# A minibinder for cytochrome c oxidase subunit VIb

The target is subunit VIb of cytochrome c oxidase from Agaricomycotina.

Target sequence: MFGFGSSSSSAIEPGKAPSREQRQKCWAARDAFFACLDSHSVLQPPEAGKGAGTPCEAAQKEYETACGKSWIDYFNKRRVLEFRQAATLAEAARQREEAAKR

Starting binder sequence: GEEEKEERRERLEKLSQKLLLLELAIYESILYLHERYGMSEKEALRKWKKVDRIAEEIEDIIEELKEQ

Nothing here is measured: every structure and every change in binding is a model's prediction.

## Edges of the binder's first helix

Problem: The starting binder is the current lead, and its E23 only grazes target R23 and W71. Does E23Q improve the fit at the interface?

Solution: No, predicted binding worsens. The model cannot place this design reliably, so the glutamine's contacts are unknown. Losing a negative charge near an arginine may matter in this background, but that is conjecture.

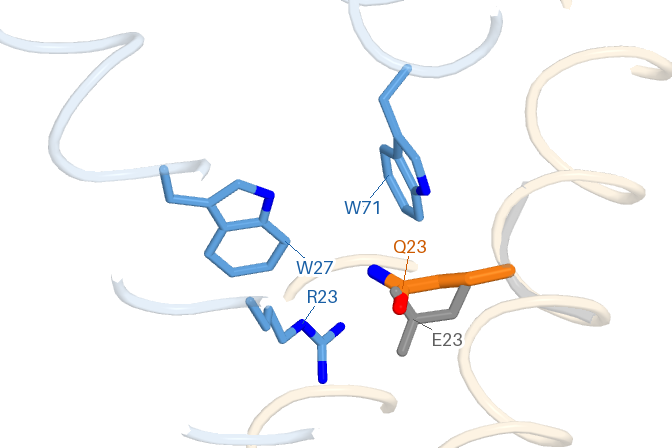
E23Q laid onto the earlier design's pose, with the old side chain gray, the new one orange, and target R23, W27 and W71 blue. Here and below, any dashes link polar atoms that lie close in one sampled model; some don't hold up in repeat predictions, and the text doesn't count them.

Problem: Binder E13 has no lasting contact with the target. Someone claims that E13M makes a better binder than the current lead. Do you agree?

Solution: Disagree; it is predicted to bind worse, with no dependable bound arrangement. The replacement trades a charge for a hydrophobic side chain, but the contacts do not explain the loss.

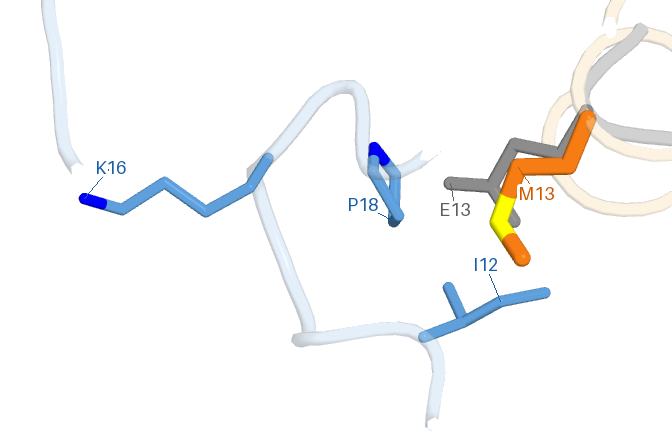
E13M laid onto the earlier design's pose, with target I12, K16 and P18.

## Along the target's helices

Problem: Binder L31 rests against target K77, while binder E41 lies against target L81 and R84 and forms a salt bridge with the latter. Should the combination of L31R and E41A be avoided?

Solution: Yes, predicted binding drops, and the binder's placement becomes uncertain. The new arginine could repel target K77, and alanine cannot keep the salt bridge. Either replacement, or both, could be responsible.

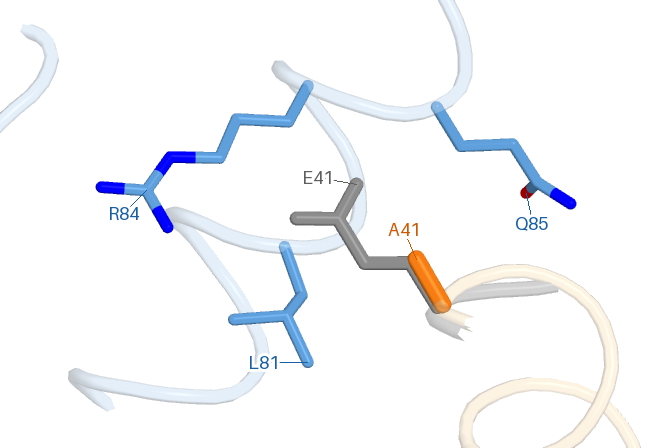
E41A laid onto the earlier design's pose, with target L81, R84 and Q85.

Problem: Suppose we can afford only designs expected to improve binding. W48, on the binder's second helix, sits against target Y74, R78 and L81. Does W48Y qualify?

Solution: It doesn't; computed binding goes down, and no trustworthy complex emerges. Tyrosine is still aromatic, but its different outline and polar hydroxyl may suit this patch poorly.

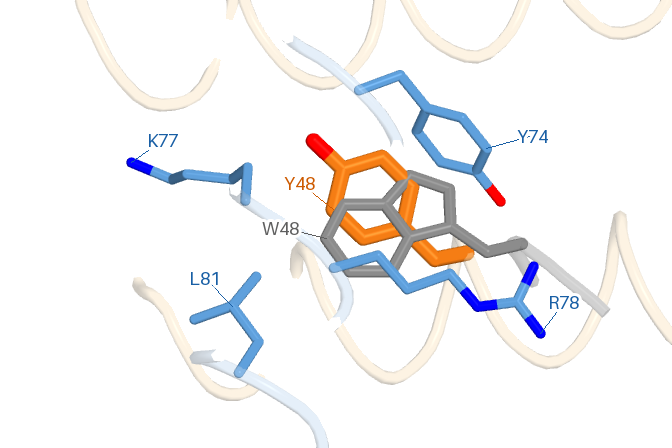
W48Y with target Y74, K77, R78 and L81.

Problem: Binder E63, toward the end of the second helix, leans on target R20. True or false: E63A changes binding very little.

Solution: False; predicted binding deteriorates, and the model finds no convincing placement. Alanine has neither the reach nor the charge of glutamate, and this version of the binder may depend on that contact with the arginine.

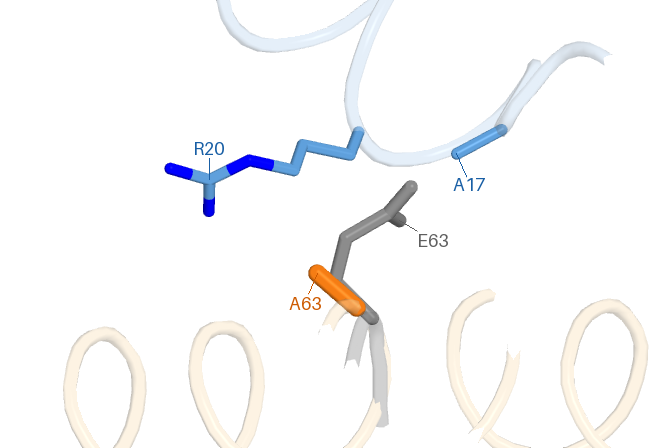
E63A laid onto the earlier design's pose, with target A17 and R20.

Problem: Return to binder W48 and its neighbors, target Y74, R78 and L81. How does W48M alter recognition of the target?

Solution: Predicted recognition improves, and this design becomes the current lead. M48 stays against target Y74 and R78, though here it no longer reaches L81. Since tyrosine fares worse than tryptophan and methionine better, a flexible nonpolar chain probably settles into this site more easily than a rigid ring.

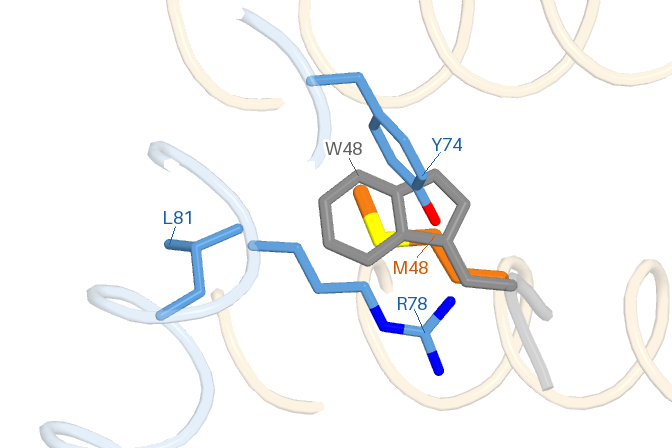
W48M with target Y74, R78 and L81.

Problem: Binder E28, on the first helix, makes only glancing contact with target S70. Does E28I make the two surfaces more complementary?

Solution: Yes, as judged by predicted binding, which improves greatly, so E28I joins W48M in the current lead. Yet I28 has no persistent target contact, so direct packing does not explain the gain. Removing a charge from the rim may lower the cost of shedding water, or isoleucine may steady the binder's own helices.

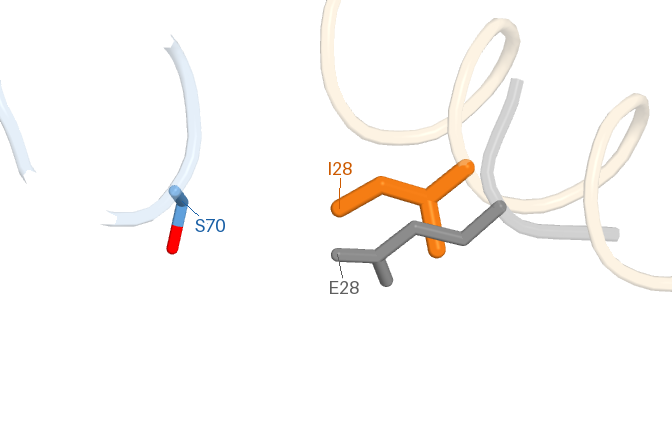
E28I with target S70.

Problem: Binder E41 touches target L81 and R84, making a salt bridge to R84. In the current lead, binder E59 pairs with target R20 and rests on target R23. The claim is that E41D and E59D together give a better binder. Agree or disagree?

Solution: Agree; the design is predicted to bind better, and both replacements carry forward. D41 keeps the contact with target L81 and the bridge to R84, while D59 bridges to both R20 and R23 of the target. Aspartate offers the same charge on a shorter chain, perhaps with less motion to lose on binding. Neither replacement can be credited alone.

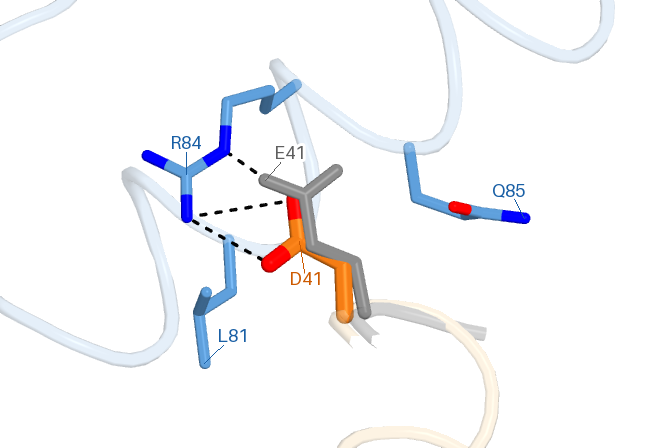
E41D with target L81, R84 and Q85.

## The tryptophan patch and the wider binding face

Problem: Binder L20 now nestles among target P18, R23 and W71. Should L20F be avoided?

Solution: Not necessarily; the prediction is neutral, and the current lead stays. F20 keeps those neighbors and also reaches target W27. Elsewhere, binder S16 gains a hydrogen bond to target R23, and binder D41 meets target Q85. The cost of accommodating the ring may offset these additions: more contact need not mean a better design.

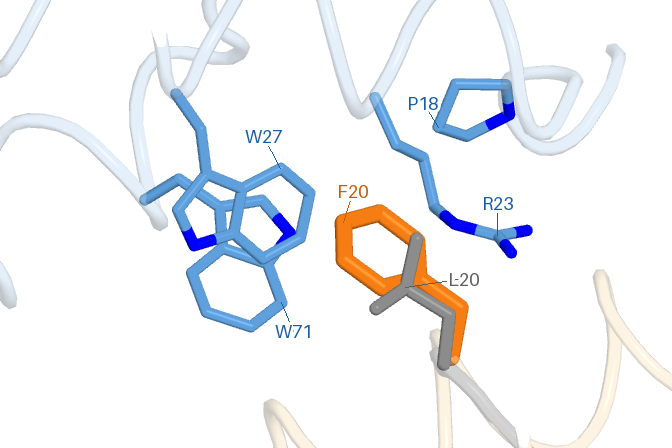
L20F with target P18, R23, W27 and W71.

Problem: Again our budget covers only expected improvements. Does L20Q qualify, putting a polar amide where the binder's leucine meets target P18, R23 and W71?

Solution: It doesn't; modelled binding is flat. Q20 lies against target R23 and makes a hydrogen bond to the backbone of target P18, but gives up W71. The polar gain may roughly balance the lost packing, suggesting that this position need not be hydrophobic.

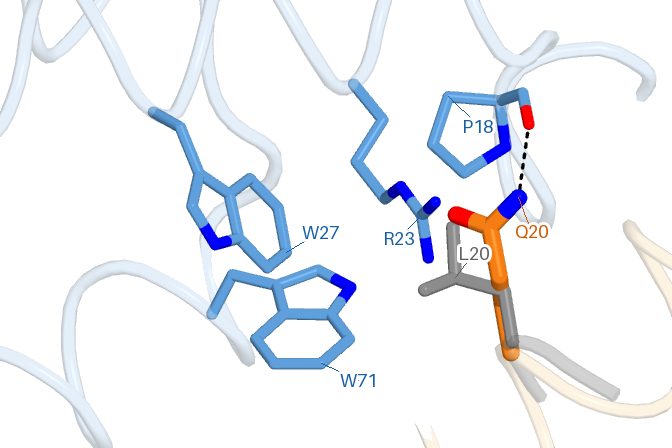
L20Q with target P18, R23, W27 and W71.

Problem: Binder Y32 has no consistent partner on the target. True or false: compared with the current lead, Y32D makes little difference to binding.

Solution: True, according to the prediction, and the replacement is not kept. D32 also lacks a regular target partner, which is probably why such a drastic chemical change is tolerated.

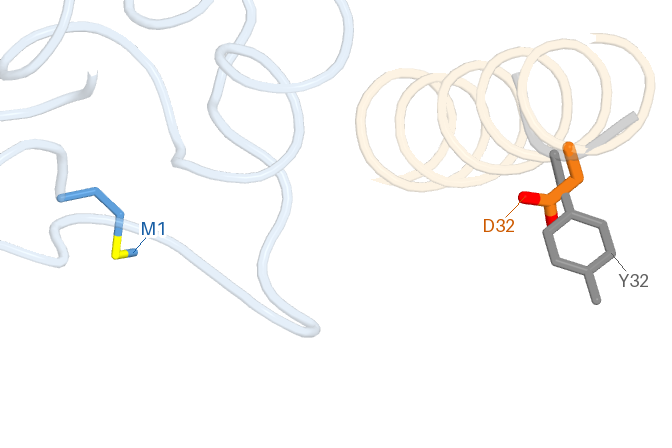
Y32D with target M1.

Problem: Binder L20 touches target P18, R23 and W71, and binder L45 fits against target L81, E82 and Q85. What do L20I and L45E together do to recognition?

Solution: Predicted recognition becomes far worse, and the binder has no reliable position on the target. L45E is a plausible cause, since it puts a carboxylate beside the target's acidic E82 and hydrophobic L81. However, isoleucine branches close to the backbone and may fit awkwardly too, and neither replacement is tested alone.

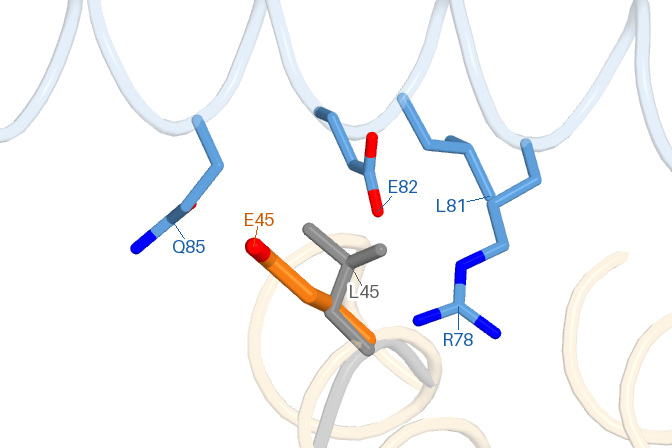
L45E laid onto the earlier design's pose, with target R78, L81, E82 and Q85.

## Around target R20 and R23

Problem: In the current lead, binder E63 lies along target R20 and forms a salt bridge with it. Does E63V improve complementarity?

Solution: No, predicted binding is essentially unchanged, and glutamate stays. V63 only brushes the arginine, so the salt bridge appears dispensable here. Alanine fares worse in the starting binder, but both side chain and background differ; the current lead may simply absorb the loss more easily.

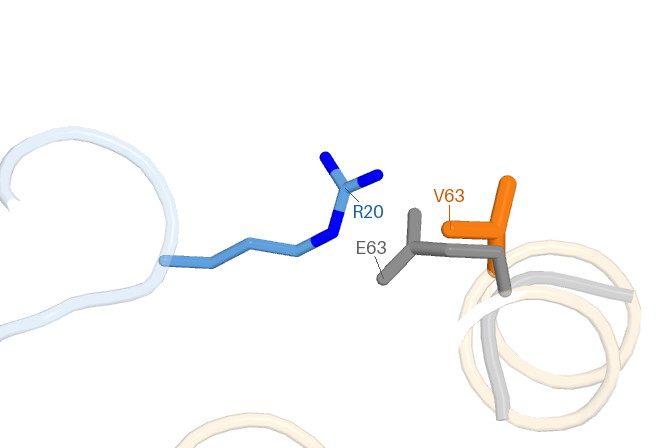
E63V with target R20.

Problem: Consider binder L20 again, against target P18, R23 and W71. Would you agree that L20S binds better than the current lead?

Solution: Agree; predicted binding improves, and L20S is carried forward. S20 touches only target R23, to which binder S16 gains a hydrogen bond. Binder D59 loses its bridge to target R23 but settles against target R20.

Phenylalanine and glutamine are both neutral here, so small size may be what helps, perhaps by giving the target's arginines room. The S16 hydrogen bond is unlikely to be the whole reason, because it also appears with L20F.

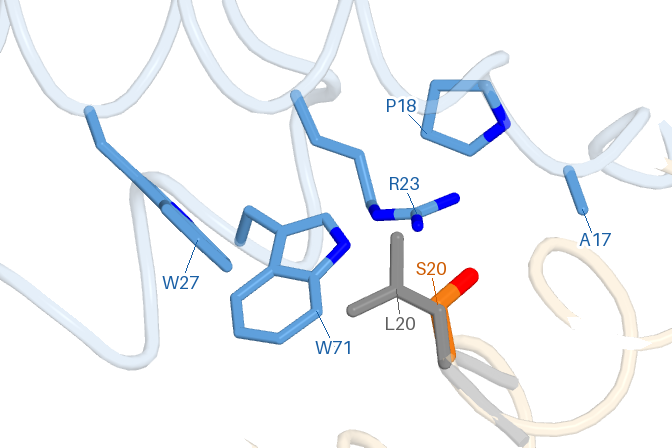
L20S with target A17, P18, R23, W27 and W71.

Problem: Binder E23 now rests on target W71, while at the other end of the interface binder K42 just skims target Q85. Should we steer clear of E23Q combined with K42E?

Solution: Not necessarily; the pair is computed to be neutral, and the current lead stands. Q23 still rests on target W71 and E42 still skims Q85, although binder D59 loses its packing against target R20. Glutamine's similar shape probably preserves the tryptophan contact. E23Q alone fares worse in the starting binder, so either this background is more forgiving or K42E compensates.

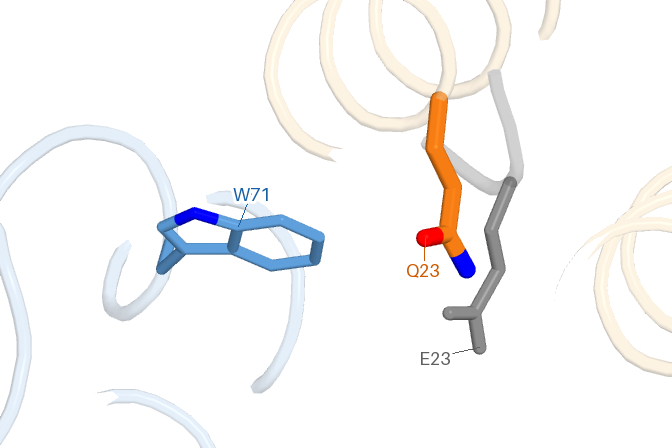
E23Q with target W71.

Problem: Binder D59 sits against target R20 and forms a salt bridge with it. If only expected gains earn a place in the budget, does D59S qualify?

Solution: It doesn't; predicted binding falls, and aspartate stays. S59 offers target R20 only a hydrogen bond. Binder E23 gains a salt bridge to target R23, but binder S16 and S20 both lose their contacts with that arginine. A neutral hydroxyl seems a poor substitute for a negative charge beside this basic pair.

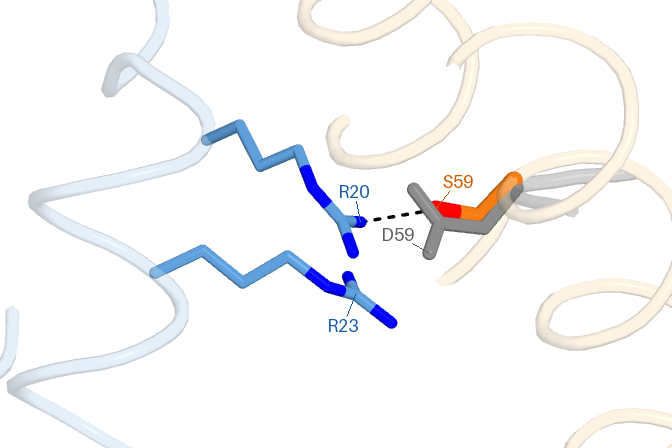
D59S with target R20 and R23.

## The whole interface

The best design of the series carries L20S, E28I, E41D, W48M and E59D. It is predicted to bind far better than the starting binder, and its interface is modelled with confidence.

Final binder sequence: GEEEKEERRERLEKLSQKLSLLELAIYISILYLHERYGMSDKEALRKMKKVDRIAEEIDDIIEELKEQ

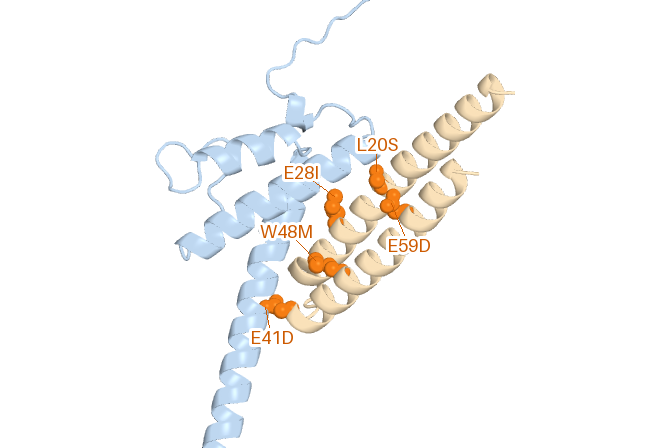
The final complex, with the target pale blue, the binder pale orange, and side chains that differ from the start as orange spheres.

What does this target want? The predictions favor a largely nonpolar center. Binder L24, Y27 and L31 cover the stretch formed by target S70, W71, Y74 and K77, while binder H34, L45 and M48 gather around target L81. M48 also meets target Y74 and R78, and its flexible chain is preferred to tryptophan or tyrosine. Binder L24, Y27 and H34 are never varied, so their roles rest on the modelled structure alone.

Around that center, the predictions favor acids facing the target's basic residues. Binder E35, D41 and D52 pair with target K77, R84 and R78 respectively, and binder D59 and E63 share target R20. They also favor a small serine at binder position 20 and, strongly, isoleucine over glutamate at position 28, despite its lack of steady contact. Binder E13, S16, Q17 and L21 extend the interface along the target's A17 to S19 loop and the adjoining arginines.

The predictions argue against tyrosine at binder position 48, serine at 59 and, at least in the starting background, E13M, E23Q and E63A. They also suggest avoiding like charges across the interface, as with binder R31 near target K77 or binder E45 near target E82, although that evidence comes only from paired replacements.